# Nanobody recognition of a mixed hydrophobic and charged surface

The site on this target, a pyridoxamine 5'-phosphate oxidase N-terminal domain-containing protein from Bacteroidia, mixes aromatic and aliphatic side chains with charged residues and exposed backbone. A binder has to cover the nonpolar surface while leaving polar groups either a partner or access to water.

Target sequence: MATEGGGQPHASLIAITPVSEFRQIFFATYRNTRKFTNLINNGRVAVLIQGEDTELSHEPSGYALTAYGNAQEVGKTDYEEILKAHVHRNPDLANSLQSADLAVFLIKIETYQMVRGFDDVTWWPMGDSGL

Starting nanobody: QVQLVESGGGSVQAGGSLRLSCAASGYTYSIVGLGWFRQAPGKEREGVAALNRANGRTYYADSVKGRFTVSLDNAKNTVYLQMNSLKPEDTALYYCAAVAVDFSSPSGPRVHIYWGQGTQVTVSA

The two are predicted to dock like this:
Amino acid sequence: MATEGGGQPHASLIAITPVSEFRQIFFATYRNTRKFTNLINNGRVAVLIQGEDTELSHEPSGYALTAYGNAQEVGKTDYEEILKAHVHRNPDLANSLQSADLAVFLIKIETYQMVRGFDDVTWWPMGDSGL
Amino acid sequence: QVQLVESGGGSVQAGGSLRLSCAASGYTYSIVGLGWFRQAPGKEREGVAALNRANGRTYYADSVKGRFTVSLDNAKNTVYLQMNSLKPEDTALYYCAAVAVDFSSPSGPRVHIYWGQGTQVTVSA
């Protein structure tokens, strides 16, 4: 996930859980992190998801999906079932589930951009309209 | 996973119309885009129309722009292709495709492309 603070981009790995037919992304972060500080001041984010070509064993894919959106902090009690599912998929968070230091966010996705290979930004026709 | 089933193909005379349907089933929550591709005999598969599920934006190949309309019924998880003013050059096997995020991988989420089996469209002069 890419975030921004004071003109400085920051990239980090996040674990994600889909919400509302993948129109929203749920994730958790600790309040004492650069990404939390960035998100509170600017919710604009990009999330990169790599492609998998195992279904077409002989075709190199090299494709990825970028989700662009706006992240907002939400209440843990309002999203208990999603938080449980998220922790089940990410058990390292289990000890932090009740901690006040763990903040939870929803990204409202505004658009997806699909890229195939280095030069093929328009492989999936949404690439040109990306933003 | 995601399964795609196309329907509505057939034979029509030039200037006619057809409506293709593609029903998506399985883990449809993860679908981020839906589209239509076609392959004529001896040609490469080409993009025809696509829909971005996040914002509803549509895209069309230049060869079909103004004649074809893609739409989505979210409640039915069904994408449609309305094909008007059909030409013999539109004769092809038409495939539905879905771009989806797979959350089942141990190494984290992955993007996959799922394909239907295709439905034949034949346009006679």

All structures and binding outcomes here are computed, with no experiment behind them. Numbering runs sequentially along each chain. "Position" always refers to the binder, while residues written like F22 belong to the target. Each trial modifies the parent sequence, the best design so far.

## The CDR1 edge and the packing of CDR3

The first trial changes Y to S at position 29, where the CDR1 tyrosine rests against E21. By the model's reckoning, the variant is about as good a binder as the parent sequence, which is retained. Serine makes no steady contact, suggesting that the ring contributes little.

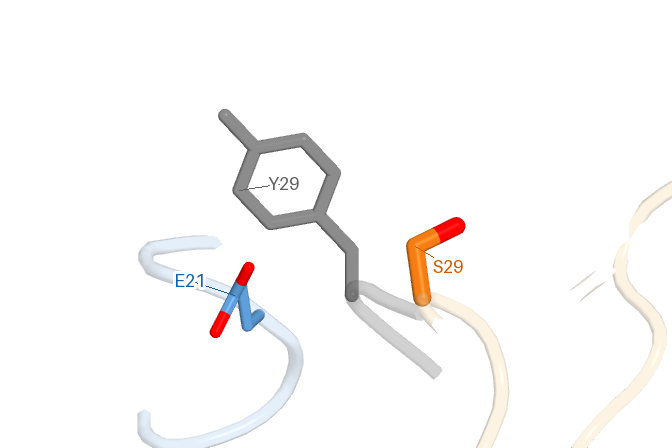
Y (gray) to S (orange) at position 29, with target E21 in blue. These views use one predicted model apiece and draw its polar contacts as dashes; a bond that most other predictions lack is treated as absent in the text.

Next comes V to I at position 101, where the CDR3 valine packs against F22 and I49. Versus the parent sequence, the variant is predicted to bind about equally well, and it is set aside. Isoleucine also reaches L65, but position 32 loses that contact, so the changes may cancel.

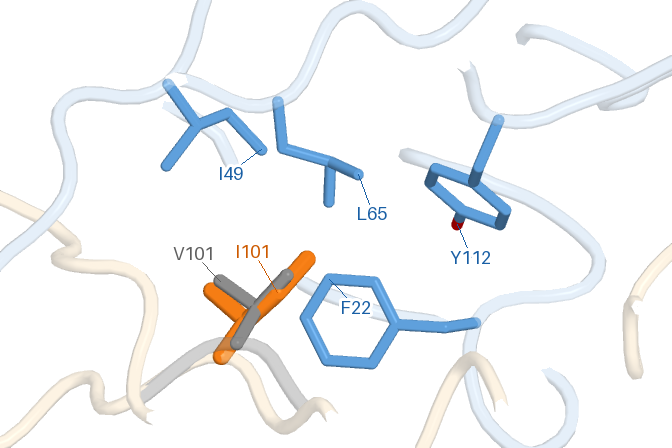
V to I at position 101, among target F22, I49, L65 and Y112.

The third trial combines N to S at position 52, V to L at position 99 and V to F at position 111. The asparagine hydrogen-bonds to T111 and the Y112 backbone, and position 99 touches M114 and W124. Position 111 lies among I49, Y63, L65 and M114, pairing its backbone with those of Q50 and E52. According to the prediction, these replacements make the binder worse at holding the target. No reliable pose emerges, though enlarging both valines could crowd the interface.

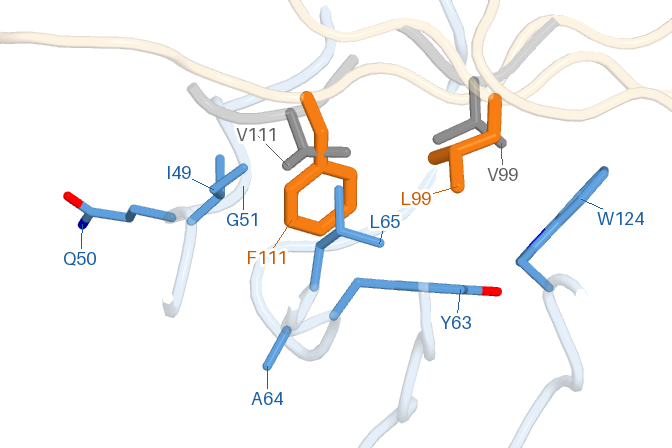
V to F at position 111 and V to L at position 99, near target I49, Y63, L65 and W124.

Another trial makes A to Y at position 54, R to N at position 110 and I to N at position 113. The alanine touches T111 and Y112, the arginine E52, and the isoleucine Y63, M114 and W123. Carrying these replacements, the modelled complex appears less stable than that of the parent sequence. Its geometry is uncertain, so lost nonpolar packing at position 113 is only one possible cause.

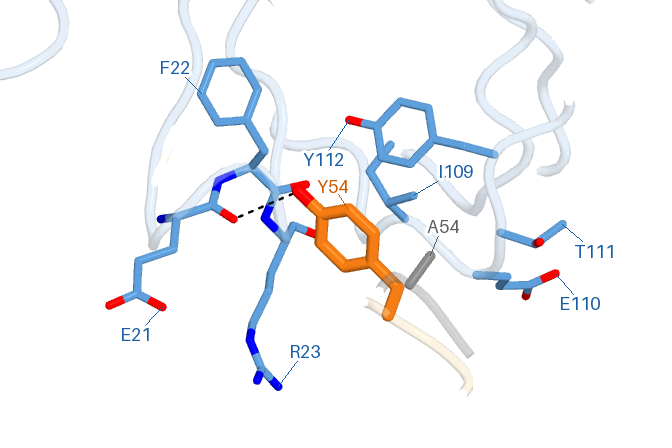
A to Y at position 54, near target R23, T111 and Y112.

The fifth trial brings S to Y at position 30, G to D at position 35 and V to K at position 101. Serine and glycine only graze F22 and W124, respectively, while valine sits against F22 and I49. Predicted binding is far worse than that of the parent sequence. The binder cannot be placed with confidence, but stripping water from new charges beside hydrophobic residues would plausibly be costly.

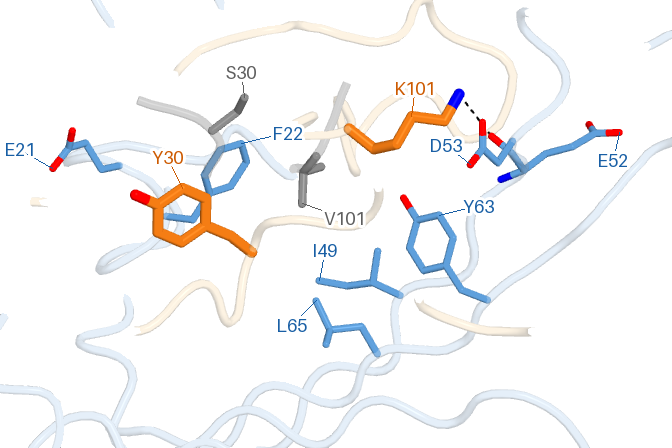
V to K at position 101 and S to Y at position 30, near target F22, I49 and L65.

## The hydrophobic surface from F22 to W124

The next replacement is G to L at position 33, where the CDR1 glycine scarcely reaches W124 and M126. For this variant, computed binding probably improves, and it becomes the parent sequence. Leucine packs against Y112, M114 and W124, apparently filling a nonpolar space that glycine leaves empty.

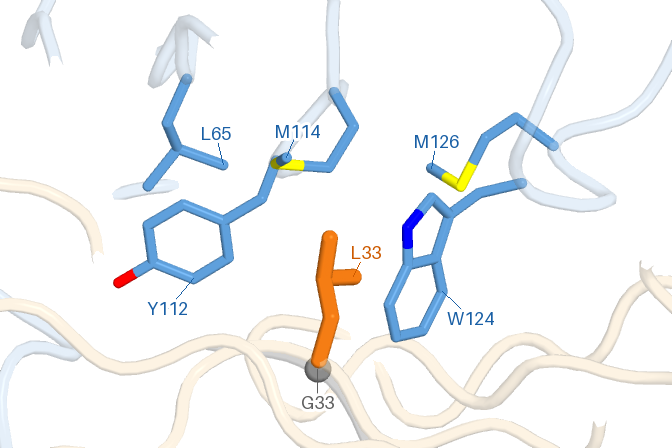
G to L at position 33, with target Y112, M114, W124 and M126.

The seventh trial changes V to A at position 111, whose side chain now touches I49, Q50 and L65. By the model's reckoning, the variant is a weaker binder than the parent sequence. Alanine keeps the backbone hydrogen bonds to Q50 and E52 but packs only against L65. Valine's branched side chain therefore seems to supply something that backbone pairing cannot.

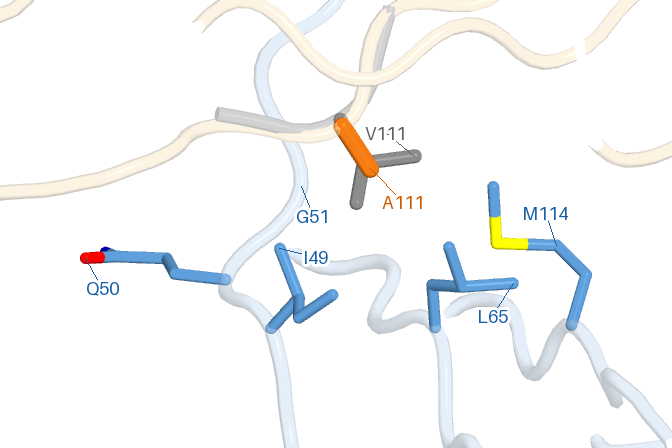
V to A at position 111, beside target I49, Q50 and L65.

The following trial joins I to E at position 31, N to Y at position 55 and V to F at position 101. Isoleucine has no lasting partner, asparagine hydrogen-bonds to the E110 backbone, and valine meets F22 and I49. Versus the parent sequence, the combination is expected to bind far worse. A ring may be too large for position 101, but without a trustworthy structure or separate replacements the cause remains open.

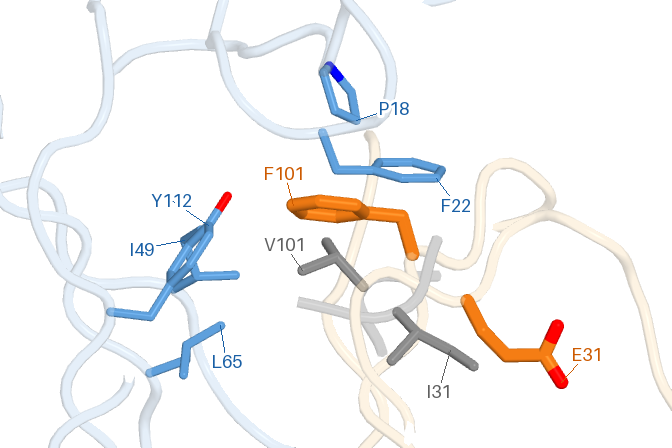
V to F at position 101 and I to E at position 31, near target F22, I49 and Y112.

The ninth trial changes L to Y at position 33, where leucine contacts Y112, M114 and W124. According to the prediction, this makes the binder worse at holding the target. Tyrosine keeps both aromatic neighbours and hydrogen-bonds to the Y112 backbone, but it loses M114, and position 55 loses its bond to E110. A flat ring probably fits this space less well than a branched chain.

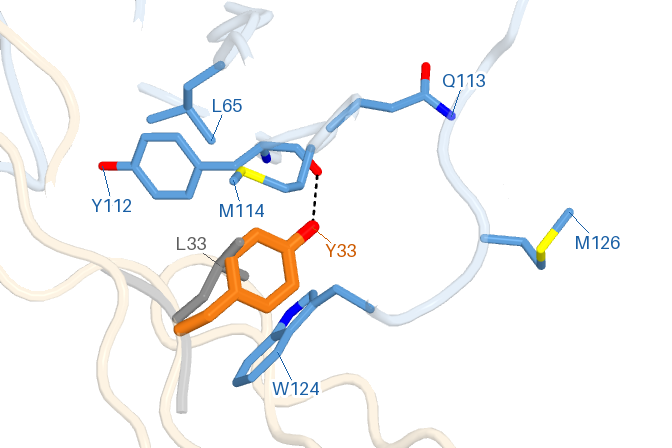
L to Y at position 33, with target Y112, M114 and W124.

Next is V to T at position 101, against F22 and I49. Carrying this replacement, the computed complex appears less stable than that of the parent sequence. Threonine retains only F22, and position 52 loses its bond to the Y112 backbone. Because threonine and valine are similar in size, the likely fault is a hydroxyl in nonpolar surroundings.

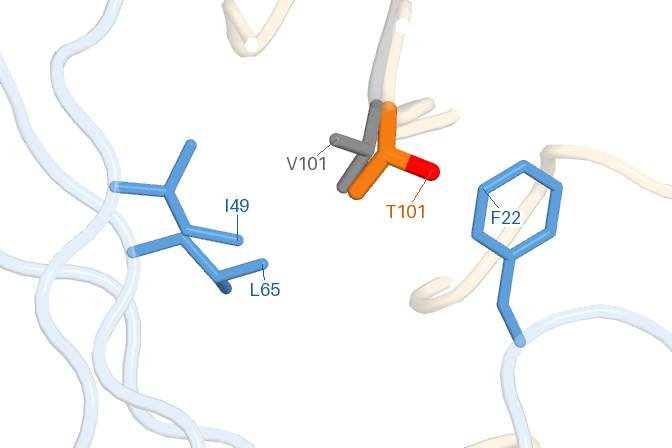
V to T at position 101, with target F22, I49 and L65.

## The rim near R23 and R89

This trial makes R to Q at position 53, A to L at position 54 and I to R at position 113. The arginine's backbone hydrogen-bonds to R23, with their like charges close together. Alanine touches T111 and Y112, and isoleucine touches Y63 and M114. Modelled binding after these replacements is far worse than that of the parent sequence. No dependable pose is available to distinguish crowding at position 54 from a misplaced charge at position 113 or another cause.

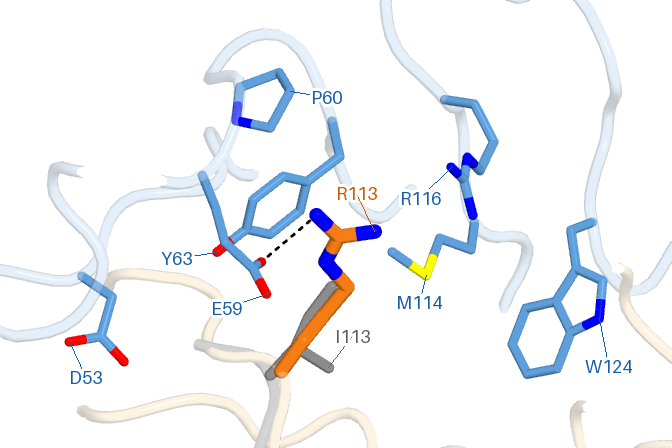
I to R at position 113, near target E59, Y63, M114 and R116.

The twelfth trial combines G to W at position 35, R to E at position 53 and Y to F at position 59. Glycine brushes W124, arginine lies beside R23, and tyrosine covers P125 and M126. For this variant, predicted binding probably deteriorates. Yet tryptophan packs against W124 and bonds to its backbone, glutamate forms a salt bridge with R23, and phenylalanine meets P125, G130 and L131. These reasonable-looking contacts do not explain the decline.

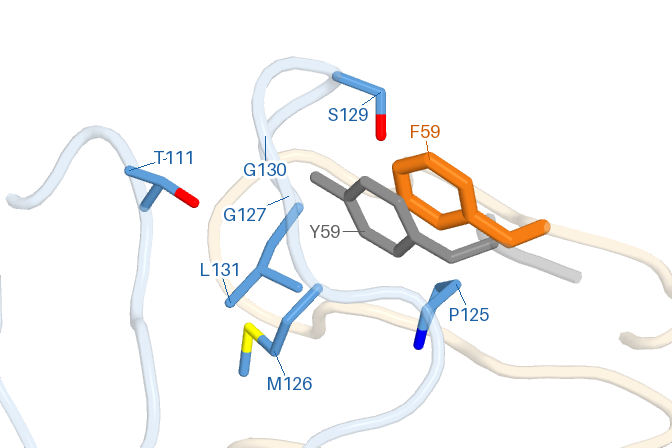
Y to F at position 59, with target P125, M126, G130 and L131.

The next trial brings together Y to S at position 29, V to I at position 101 and F to Y at position 103. Tyrosine touches E21, valine F22 and I49, and phenylalanine I16, P18 and F22. By the model's reckoning, this variant is a stronger binder, and it becomes the parent sequence. Serine makes only glancing contact, isoleucine adds L65 and Y112, and the new tyrosine lies against P18, F22 and R89, where a polar ring tip may suit the arginine. The first two replacements are individually neutral in the starting design, which hints at position 103, but a joint effect is also possible.

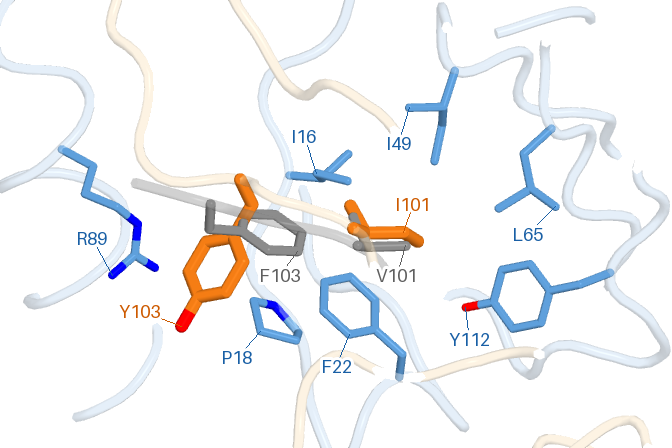
F to Y at position 103 and V to I at position 101, with target P18, F22, I49 and R89.

The fourteenth trial makes L to F at position 34, N to D at position 52 and A to T at position 54. Leucine skims W124, asparagine bonds to T111 and the Y112 backbone, and alanine now touches I109 and Y112. Versus the parent sequence, the variant is predicted to bind better, and all three replacements are carried forward. Phenylalanine remains marginal, aspartate keeps only the Y112 bond, and threonine meets R23 and Y112. Framework positions 37 and 45 gain T122, while position 33 trades W124 for M126. The benefit may lie in this broader adjustment, and no single replacement can claim it.

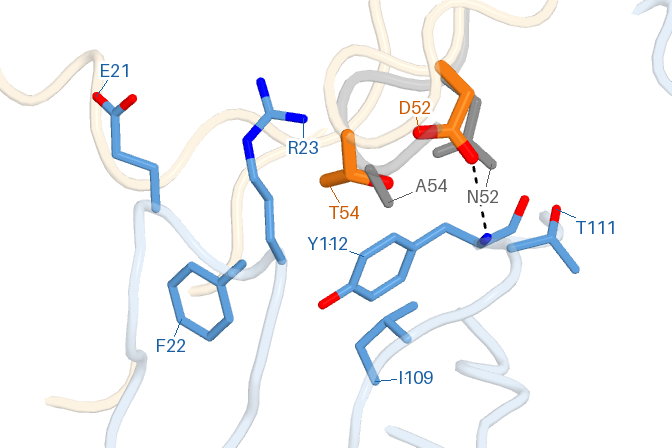
A to T at position 54 and N to D at position 52, near target R23, T111 and Y112.

## The E52 loop and the surroundings of M114

Another trial introduces L to I at position 33, P to K at position 109 and R to P at position 110. Leucine touches Y112, M114 and M126, proline rests on I16 and I49, and arginine forms a salt bridge with E52. According to the prediction, the binder becomes far worse at holding the target. The pose shifts: isoleucine reaches only Y112, lysine lies along Q50, G51 and E52, and the new proline meets I49. Salt bridges to both E52 and E21 disappear. Thinner packing and a CDR3 reshaped by moving its proline could both contribute.

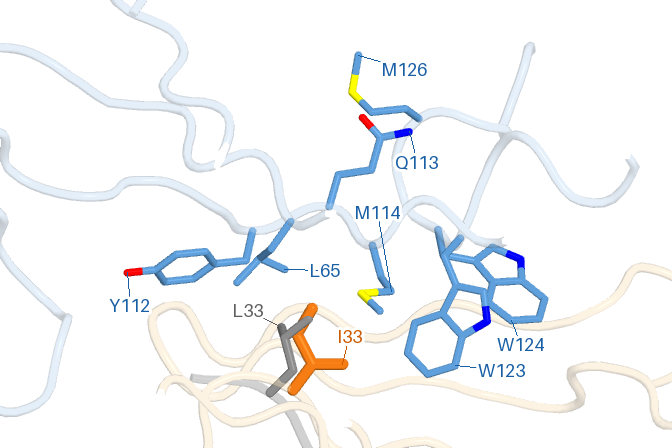
L to I at position 33, with target Y112, M114 and M126.

The sixteenth trial changes I to L at position 113, which contacts Y63 and M114. Carrying leucine, the modelled complex appears about as stable as that of the parent sequence, so isoleucine stays. Leucine keeps Y63 and exchanges M114 for E59 and W123, apparently an even trade.

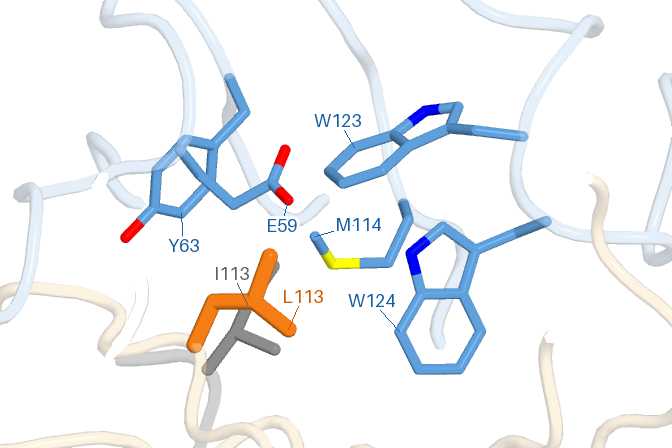
I to L at position 113, among target E59, Y63, M114 and W123.

Next come S to F at position 29, F to L at position 34 and N to G at position 55. The first two positions hardly touch the target, whereas asparagine bonds to the E110 backbone. For this variant, computed binding probably deteriorates. Neither phenylalanine nor glycine finds a steady partner, and leucine only grazes W124. Position 32 also loses F22, and position 33 gives up M114 and M126 for W124. The missing hydrogen bond or the altered CDR1 packing may be responsible.

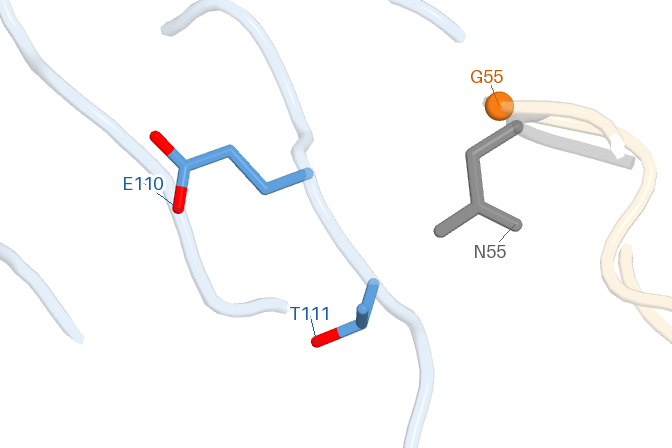
N to G at position 55, beside target E110 and T111.

The eighteenth trial combines L to F at position 33, T to H at position 54 and V to N at position 111. Leucine contacts Y112, M114 and M126, threonine R23 and Y112, and valine I49, Y63 and L65. Predicted binding is far worse than that of the parent sequence. Phenylalanine meets L65, Y112 and Q113 but neither methionine, and histidine bonds to the E21 backbone. Asparagine bonds to the I49 and Q50 backbones but packs only against L65. The added hydrogen bonds seemingly fail to repay the lost hydrophobic contact.

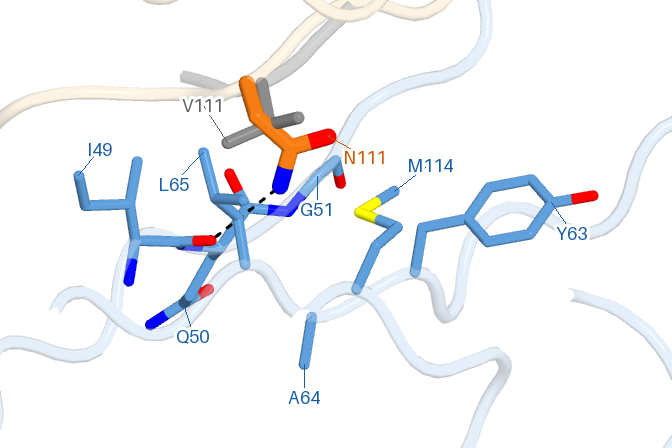
V to N at position 111, with target I49, Q50, Y63 and L65.

## The interface as a whole

The best design comes from the fourteenth trial and is predicted to bind far better than the starting nanobody, with a confidently modelled interface. Its replacements put S at position 29, L at 33, F at 34, D at 52, T at 54, I at 101 and Y at 103.

Final sequence: QVQLVESGGGSVQAGGSLRLSCAASGYTSSIVLFGWFRQAPGKEREGVAALDRTNGRTYYADSVKGRFTVSLDNAKNTVYLQMNSLKPEDTALYYCAAVAIDYSSPSGPRVHIYWGQGTQVTVSA

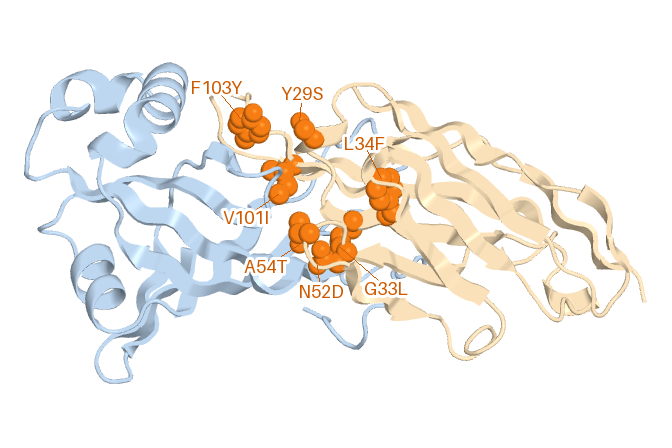
The final complex, with the target pale blue, the binder pale orange and side chains that differ from the start as orange spheres.

The predictions favor medium-sized aliphatic side chains over the target's hydrophobic surface. Position 33 prefers leucine to glycine or tyrosine against Y112 and M114. Position 101 takes valine or isoleucine against F22 and I49, and position 113 takes isoleucine or leucine against Y63. Position 111 favors valine, which adds packing against I49 and L65 to backbone pairing with Q50 and E52.

Around this core, the favored design places tyrosine at position 103 near R89, hydrogen-bonding side chains at positions 52 and 55 against target backbone, and arginines at positions 53 and 110 opposite E21 and E52. None of these is tested alone. Position 29 appears to need no ring.

The predictions argue against shrinking position 111 or making position 101 polar. Charged or polar residues at position 113 and rings at positions 101 and 111 also look unfavorable, although that evidence comes from combined replacements. Throughout, the model favors keeping well-fitted nonpolar packing over exchanging it for extra hydrogen bonds.